# Fitting an antibody to a Mycoplasma sugar transporter subunit

How does an antibody grip a surface that is greasy in one place and charged right beside it? This site on PTS sugar transporter subunit IIB from Mycoplasma combines exposed methionine, alanine and proline with charged helical residues and a loop rich in backbone hydrogen-bonding groups. A binder has to cover the nonpolar parts without leaving polar groups buried and unpaired.

Target sequence: MMKILLACSAGMSTSLLERSLNEHMKENGITGLAEAHDSGKAKQIFEDFDIVLLGPQVKFMLRDFQKLVGDKPVAVISPADYAMARADKVFEFAKEILKGGE

Starting antibody Fv: VH: QVQLQQSGAELVRPGTSVKVSCKASGYTFTDYLMQWIKQRPGQGLEWIGVIDALVDYIDYNANFKGKATLTADKSSSIVYMQLSSLTSDDSAVYFCARTNREKKFAMDYWGQGTTLTVSS VL: DVVMTQTPLSLPVSLGDQASISCSSSQSLLNRYGYNALHWYLQKPGQSPKLLIYKASDRASGVPDRFSGSGSGTYFTLKISRVEAEDLGVYFCSQFLHSPATFGGGTKLEIK

In silico complex, binder last:
């Protein structure tokens, strides 16, 4: 089961990417969950997730998140994939990071 | 209500530049992308590009790379399109259009258009 | 680039007639999640385009139910069941499933 935390600014594009990721996993028979939260909430709940993906608008927080979460992966979503809500590309990005962190 | 108010008509000389504005109101500006569309008289619609001001993402039609530059001012909810090195082929009506991701990038509101005339 | 081809280029009608406009695409507009990312716009003389139909068949807010869209993949149809005077203008199909966004060449709906 793959649990993805999206740490982004609140907004309609964040909600769309969350739904699109969950839709992507369901349609491909992948057991997993994506949840989008603002960066403050994400700092409180990250322990429940396997990976933290930052929206590009909060990329300046990458180091702070890395220090906070320890060995848990943290990465920044590309502006293109975020803006276009490319769930397939965001999912593959998360998968490659988790595979590499084995 | 949602409104996109574009700057007024421009009459300019070849070789100069022009900057067209599109002021958005009636919605949360950063929740939607903005597209720019060119229409020459009696011709169809041509896509120039799209900007997401929230994440500073821009994509251009290859035909307009080097011609058009899209920028945004989030604090004033304005998108700008600059056209450079103007020629008579740039004479057209230009539209900004709000883009709805939930409607699979349908342009659900359009500005009134800005007429650009490039004359020698 | 995805080529969008509309037929006919001009469609003369009498008021009250049914009208049908076709749009084909050089690539499928059915995305992997089952949505057709094909949109229809009407541009009345001297005005900017307005969204009529999105996702092939969904009417935009305020669009009368005499407008209907259908089709999937590479072939789409817009139908007007009873043409009214305010329906006259140029109809465009469009896609942005594939960058760059592209438009059909337009269909002018006009009175005979």
């Amino acid at each position: 089961m793959m649990k993805i935390l999206l740490a982004c600014s609140a907004g309609m594009s964040t909600s769309l990417l969350e739904r699109s990721l969950n839709e992507h996993m369901k349609e491909n028979g992948i057991t997993g969950l994506a949840e989008a939260h603002d960066s403050g909430k994400a700092k409180q709940i990250f322990e429940d997730f396997d990976i933290v993906l930052l929206g590009p608008q909060v990329k300046f927080m990458l180091r702070d998140f890395q220090k906070l979460v320890g060995d848990k992966p943290v990465a920044v979503i590309s502006p293109a994939d975020y803006a276009m809500a490319r769930a397939d590309k965001v999912f593959e990005f998360a998968k490659e990071i988790l595979k590499g962190g084995e | 209500q949602v409104q996109l108010q574009q700057s007024g008509a421009e009459l300019v000389r070849p070789g100069t530049s022009v900057k067209v504005s599109c002021k958005a109101s009636g919605y949360t500006f950063t929740d939607y992308l903005m597209q720019w569309i060119k229409q020459r008289p009696g011709q169809g619609l041509e896509w120039i590009g799209v900007i997401d001001a929230l994440v500073d993402y821009i994509d251009y039609n290859a035909n307009f790379k080097g011609k058009a530059t899209l920028t945004a001012d989030k604090s004033s909810s304005i998108v700008y399109m600059q056209l450079s090195s103007l020629t008579s082929d740039d004479s057209a009506v230009y539209f900004c259009a709000r883009t709805n991701r939930e409607k699979k990038f349908a342009m659900d509101y359009w500005g009134q258009g800005t007429t650009l005339t490039v004359s020698s | 680039d995805v080529v969008m081809t509309q037929t006919p280029l001009s469609l003369p009608v009498s008021l009250g007639d049914q009208a049908s406009i076709s749009c084909s695409s050089s690539q499928s507009l059915l995305n992997r999640y089952g949505y057709n990312a094909l949109h229809w716009y009407l541009q009345k003389p001297g005005q900017s385009p307005k969204l009529l139909i999105y996702k092939a068949s969904d009417r935009a807010s305020g669009v009368p139910d005499r407008f209907s869209g259908s089709g999937s993949g590479t072939y789409f149809t817009l139908k007007i069941s009873r043409v009214e005077a305010e329906d006259l203008g140029v109809y465009f199909c469009s896609q942005f499933l594939h960058s760059p966004a592209t438009f059909g060449g337009g269909t002018k709906l006009e009175i005979k």

All structures and binding outcomes here are computer predictions, not measurements. The prefixes H: and L: mark the antibody's heavy and light chains, and residues without a prefix belong to the target. Numbering runs sequentially along each chain.

At the start, CDR-H2 lies against the target's Pro79 to Met84 stretch, CDR-H1 meets Met12, CDR-H3 reaches Leu16 and Arg19, and CDR-L1 faces Glu23, His24 and Asp88. Each mutant is built on the running best and compared with it.

## H:arginine 101 to methionine, L:arginine 32 to lysine

This pair is predicted to be very harmful. In the starting design, H:Arg101 rests against Leu16 and hydrogen-bonds to the Ala83 backbone, while L:Arg32 forms a salt bridge with Asp88. The mutant cannot be placed reliably on the target. Methionine's inability to donate that hydrogen bond is a plausible cause, though the two substitutions are not tested separately.

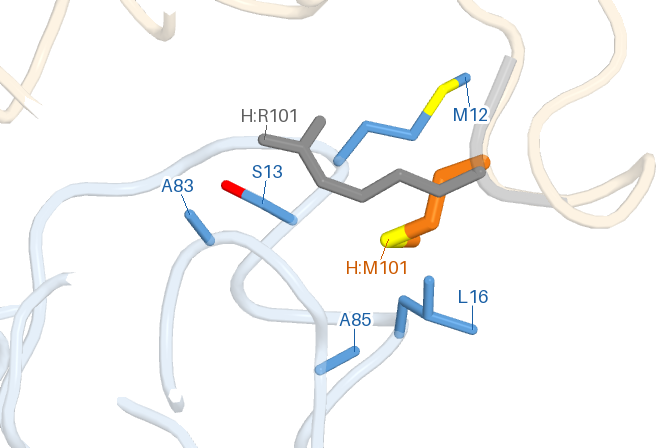
H:arginine 101 to methionine near Leu16 and Ala83, with the old side chain gray, the new one orange and target residues blue. These views use one predicted model apiece and draw its polar contacts as dashes; some don't hold up in repeat predictions, and the text doesn't count them.

## H:arginine 101 to isoleucine, H:glutamate 102 to serine, H:phenylalanine 105 to tryptophan, L:tyrosine 33 to phenylalanine

Together, these four are predicted to be severely damaging, and no dependable complex emerges. They remove the groups behind three polar links: H:Arg101 to the Ala83 backbone, H:Glu102 to Arg19, and L:Tyr33 to His24. They also enlarge the ring that sits on Met84. Any of these changes could be responsible.

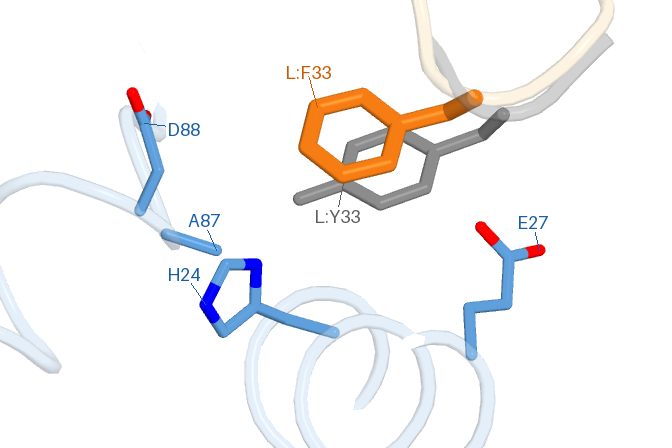
L:tyrosine 33 to phenylalanine, with His24, Glu27 and Asp88.

## H:aspartate 31 to asparagine, H:tyrosine 32 to proline, H:phenylalanine 105 to tyrosine, L:tyrosine 35 to histidine

The combination is predicted to be strongly harmful. Beforehand, H:Asp31 bonds to the Met12 backbone, H:Tyr32 grazes Met12, H:Phe105 lies on Met84 and L:Tyr35 bonds to Glu23. Proline might distort CDR-H1, or the added hydroxyl might suit Met84 poorly, but the mutant's position is too uncertain to tell.

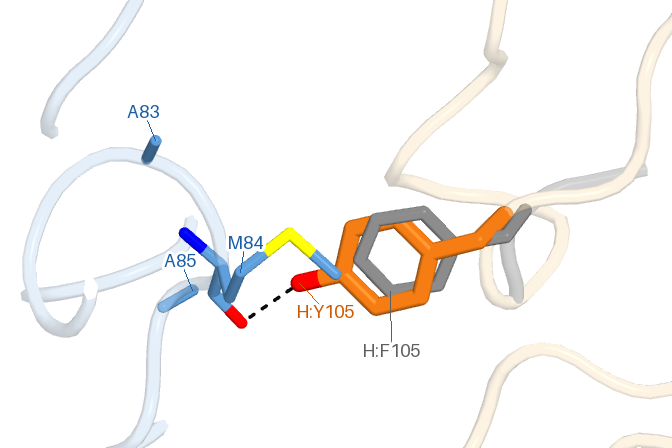
H:phenylalanine 105 to tyrosine beside Ala83 and Met84.

## H:aspartate 31 to leucine

Even alone, this substitution is predicted to be highly damaging, leaving no credible bound arrangement. Aspartate both touches Met12 and hydrogen-bonds to its backbone. Leucine might seem a natural neighbor for methionine, but its side chain cannot form hydrogen bonds, so the result suggests that this position needs a polar group facing the target's loop.

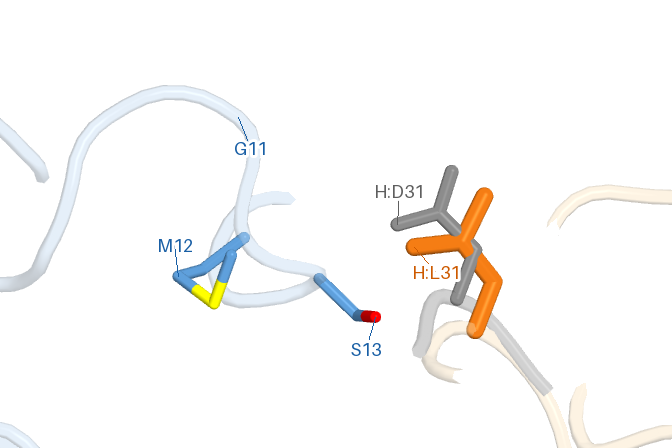
H:aspartate 31 to leucine beside Gly11, Met12 and Ser13.

## H:tyrosine 32 to aspartate, H:glutamate 102 to tyrosine, L:arginine 32 to tyrosine

This trio is predicted to be very harmful. It gives up the charges that pair H:Glu102 with Arg19 and L:Arg32 with Asp88, and puts an acid where H:Tyr32 brushes Met12. A bulky neutral ring may fit badly near Arg19, although there is no trustworthy structure to confirm it.

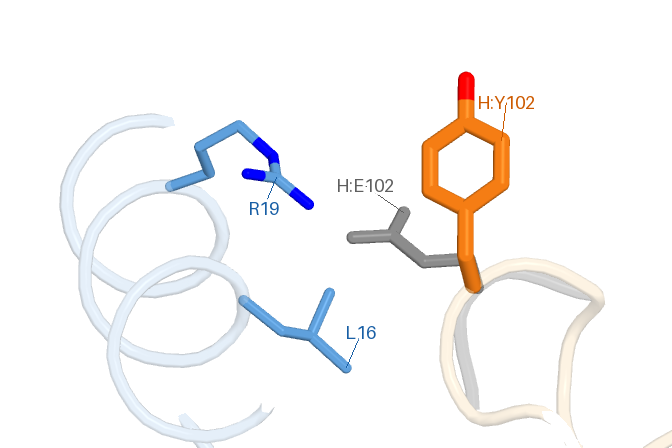
H:glutamate 102 to tyrosine, with Leu16 and Arg19.

## H:aspartate 52 to phenylalanine

The substitution is predicted to be helpful, and this mutant becomes the running best. Both side chains sit against Ala83, whose methyl group offers nothing to a carboxylate. Phenylalanine probably covers it without the cost of stripping water from a charge.

Elsewhere, H:Arg101 gains a hydrogen bond to the Tyr82 backbone. L:Arg32 loses its packing and salt bridge with Asp88, so that ion pair appears dispensable.

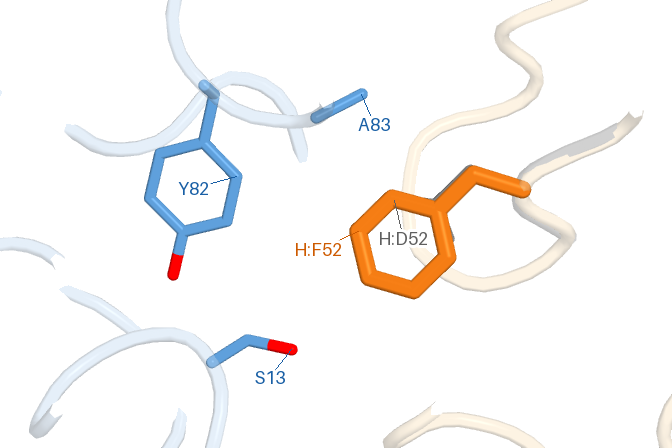
H:aspartate 52 to phenylalanine, with Ser13, Tyr82 and Ala83.

## H:phenylalanine 52 to histidine, H:leucine 54 to glycine

These CDR-H2 changes are predicted to be severely damaging. H:Phe52 covers Ala83 in the running best, and H:Leu54 skims Ser13, Gln57 and Tyr82. Histidine brings polarity back to a nonpolar spot, while glycine may loosen the loop. Either could explain why the mutant finds no clear docking position.

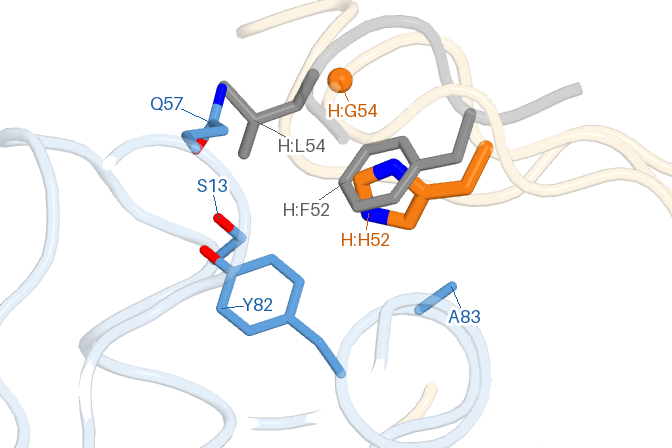
H:phenylalanine 52 to histidine and H:leucine 54 to glycine, near Gln57, Tyr82 and Ala83.

## H:valine 55 to tyrosine, H:tyrosine 57 to serine, L:tyrosine 33 to lysine

A strongly harmful effect is predicted, with the new contacts unresolved. H:Val55 normally nestles among Pro56, Pro79 and Tyr82, where tyrosine may be too large. Serine is unlikely to match the reach of H:Tyr57 across Pro79, Ala80, Ala83 and Met84. Replacing L:Tyr33 also takes a ring away from His24 and Glu27.

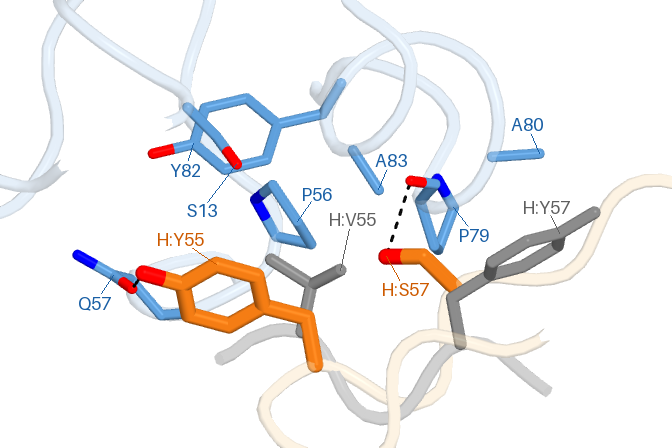
H:valine 55 to tyrosine and H:tyrosine 57 to serine, with Pro56, Pro79, Ala80 and Tyr82.

## H:aspartate 31 to tyrosine, L:arginine 32 to leucine

This pair is predicted to be advantageous, and both substitutions carry forward. By now H:Asp31 only grazes Met12 and Ser13, and tyrosine, which retains a polar group, touches Gly11 and Met12 just as lightly. L:Leu32 settles against Asp88, whereas the arginine merely brushes His24, Asn28 and Asp88. That closer fit may contribute, but the credit cannot be divided.

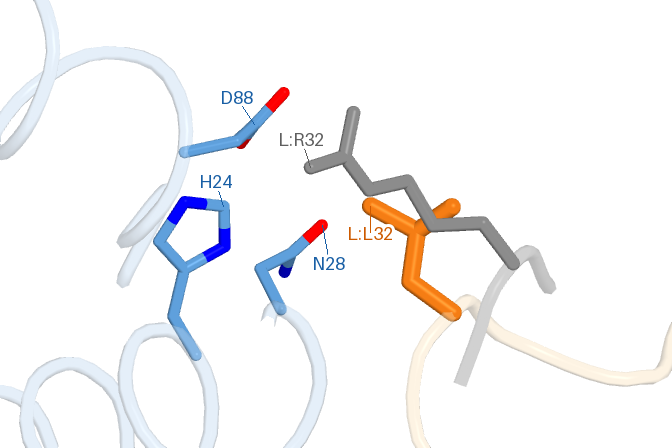
L:arginine 32 to leucine, with His24, Asn28 and Asp88.

## H:leucine 33 to isoleucine, H:leucine 54 to isoleucine

Conservative as they look, these swaps are predicted to be very damaging. H:Ile33 keeps a faint contact with Ala83 but loses Met84, and H:Ile54 keeps one with Gln57 but loses Tyr82. Such small losses do not explain so large a drop. Branching closer to the backbone may disturb the loops.

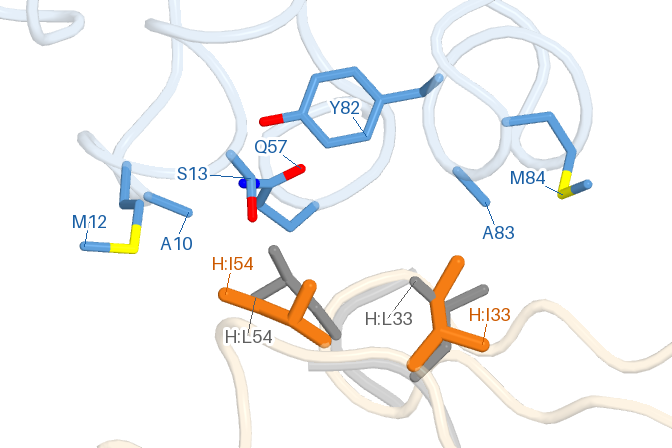
H:leucine 54 to isoleucine and H:leucine 33 to isoleucine, with Gln57, Tyr82, Ala83 and Met84.

## H:phenylalanine 52 to glycine, H:phenylalanine 105 to leucine, L:leucine 32 to phenylalanine

The set is predicted to be highly harmful and yields no convincing complex. It removes the H:Phe52 ring from Tyr82 and Ala83 and the H:Phe105 ring from Met84, while adding bulk where L:Leu32 meets Asp88. Poorer coverage of the nonpolar patch is one reasonable interpretation.

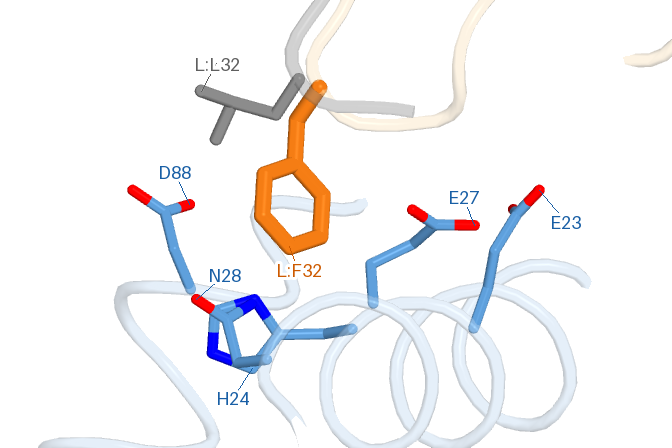
L:leucine 32 to phenylalanine near His24, Glu27 and Asp88.

## H:leucine 33 to glutamine, H:arginine 101 to phenylalanine, H:glutamate 102 to leucine, H:phenylalanine 105 to glutamate

These four are predicted to be severely damaging. Hydrocarbon replaces the groups linking H:Arg101 to the Tyr82 backbone and H:Glu102 to Arg19, while polar side chains replace H:Leu33 and H:Phe105 beside Met84. The chemistry seems mismatched in both directions, though the mutant's placement remains uncertain.

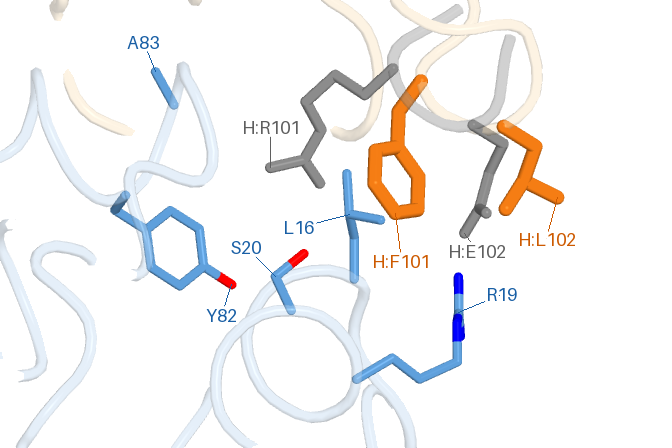
H:arginine 101 to phenylalanine and H:glutamate 102 to leucine, with Leu16, Arg19 and Tyr82.

## H:leucine 33 to methionine, H:leucine 54 to alanine, H:lysine 104 to glutamate, L:phenylalanine 96 to tyrosine

Predicted to be helpful as a group, all four enter the running best. Where the leucines make only glancing contacts, flexible H:Met33 now lies against Met84 and compact H:Ala54 against Met12. L:Tyr96 preserves the ring contact with Met84. Neither H:Lys104 nor its glutamate replacement touches the target consistently here.

L:Tyr33 gains contact with Ser20 but loses its hydrogen bond to His24. The L:Tyr35 bond to Glu23 and the H:Val55 contact with Pro79 also go. Better packing around the two target methionines may outweigh these losses.

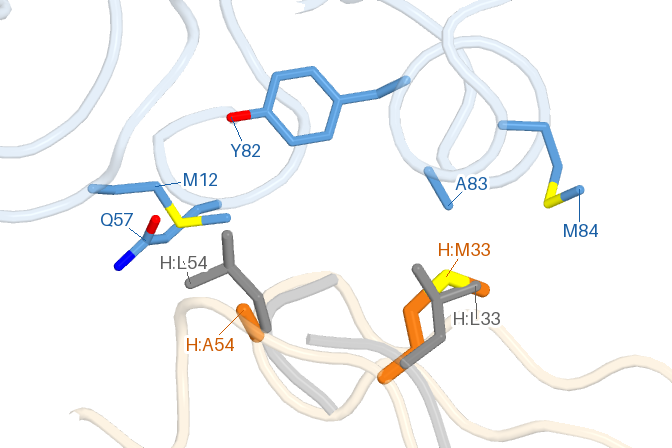
H:leucine 54 to alanine and H:leucine 33 to methionine, with Met12, Tyr82 and Met84.

## H:arginine 101 to isoleucine, L:leucine 32 to methionine, L:tyrosine 33 to phenylalanine, L:tyrosine 96 to leucine

This combination is predicted to be very harmful, with no well-defined binding mode. Isoleucine cannot reproduce the hydrogen bonds from H:Arg101 to the Tyr82 and Ala83 backbone, making it a likely suspect. However, the light-chain substitutions also alter residues resting on Asp88, on the Ser20 to His24 stretch and on Met84.

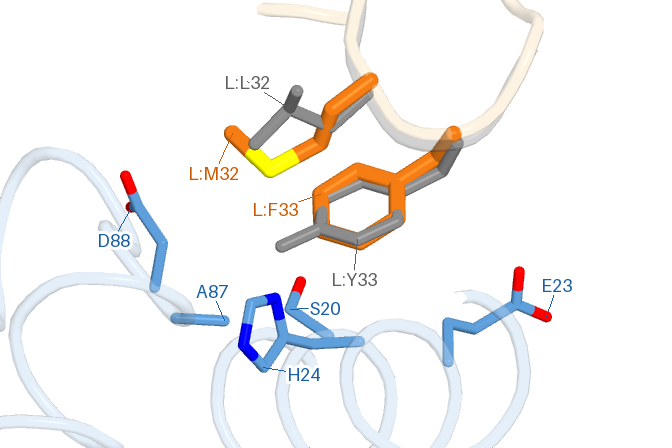
L:tyrosine 33 to phenylalanine and L:leucine 32 to methionine, near Ser20, His24 and Asp88.

## H:tyrosine 31 to aspartate, H:glutamate 102 to aspartate, L:alanine 37 to phenylalanine

The three together are predicted to be advantageous and are kept. In place of glutamate's salt bridge with Arg19, the shorter H:Asp102 tucks against Ser13, Thr14 and Ser15. It hydrogen-bonds to both serines and to the backbone of Ser15 and Leu16, while its own backbone bonds to Arg19. This is the start of a helix, where free backbone NH groups typically welcome a carboxylate.

L:Phe37 reaches Leu16, whereas alanine has no stable contact, and H:Arg101 shifts its packing from Leu16 to Tyr82. The restored H:Asp31 still touches Met12 but gives up the Gly11 contacts that tyrosine has acquired. H:Val55 regains Pro79, and L:Tyr33 bonds to His24 again. The polar network and the new ring may both contribute.

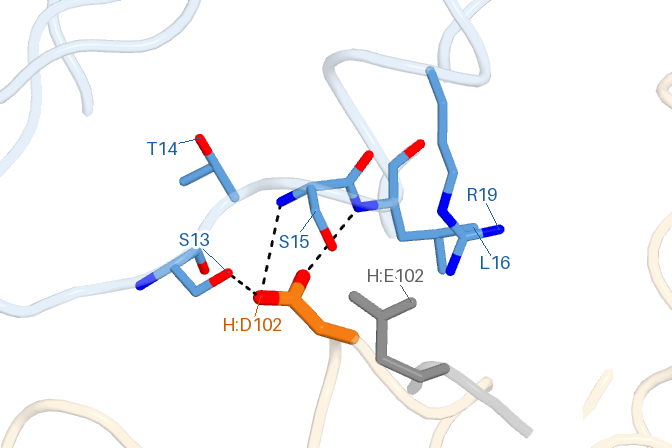
H:glutamate 102 to aspartate, with Ser13, Thr14, Ser15, Leu16 and Arg19.

## H:aspartate 31 to asparagine, L:leucine 30 to valine

This pair is predicted to be helpful, and both are retained. H:Asn31 keeps the Met12 contact and adds packing and a hydrogen bond to the Gly11 backbone, perhaps because an amide can donate as well as accept. Neither L:Leu30 nor L:Val30 steadily contacts the target, though an indirect effect is possible: nearby, L:Tyr35 gains Ser20 and L:Tyr33 loses a bond to the Asp88 backbone.

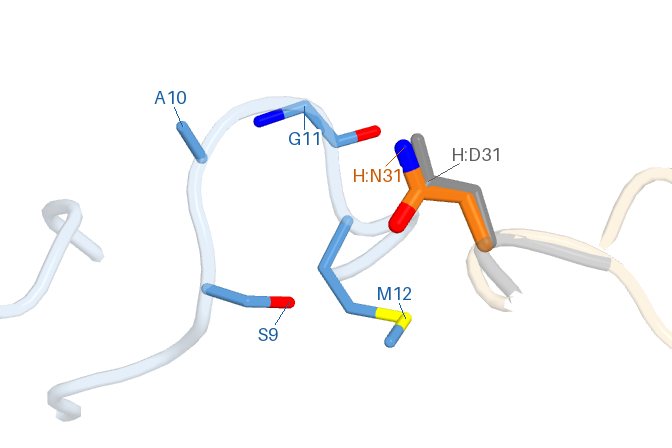
H:aspartate 31 to asparagine beside Ser9, Ala10, Gly11 and Met12.

## The resulting design

That last mutant is the best overall, with far better predicted binding than the start and a confidently modelled interface.

Final sequence: VH: QVQLQQSGAELVRPGTSVKVSCKASGYTFTNYMMQWIKQRPGQGLEWIGVIFAAVDYIDYNANFKGKATLTADKSSSIVYMQLSSLTSDDSAVYFCARTNRDKEFAMDYWGQGTTLTVSS VL: DVVMTQTPLSLPVSLGDQASISCSSSQSLVNLYGYNFLHWYLQKPGQSPKLLIYKASDRASGVPDRFSGSGSGTYFTLKISRVEAEDLGVYFCSQYLHSPATFGGGTKLEIK

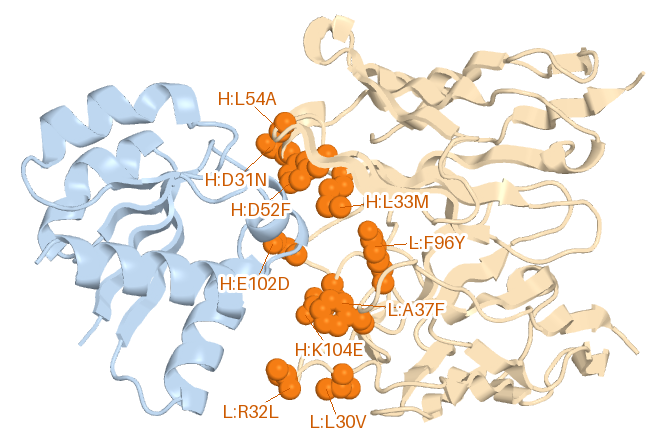
The whole final complex, with the target pale blue, the binder pale orange and side chains that differ from the start as orange spheres.

## What this target wants from a binder

The predictions favor nonpolar cover from Pro79 to Met84. Compact H:Val55 fits beside the prolines, H:Phe52 and H:Tyr57 lay rings over the helix, and H:Phe105 and L:Tyr96 meet Met84. Phenylalanine at H:52 is the only predicted gain isolated by a single substitution.

Along the target's exposed backbone, they favor hydrogen-bonding side chains: asparagine at H:31 for Gly11, arginine at H:101 for Ser13, Tyr82 and Ala83, and aspartate at H:102 for Ser15 and Leu16. In the final model, H:Glu104 supplies the salt bridge to Arg19, while aromatic L:Tyr33, L:Tyr35 and L:Phe37 line the helix from Leu16 to His24. A salt bridge to Asp88 appears unnecessary.

The clearest thing to avoid is leucine at H:31. With less certainty, because the substitutions come in groups, the predictions also disfavor hydrophobic replacements at H:101 and H:102, isoleucines at H:33 and H:54, and removing the rings that cover Ala83 and Met84.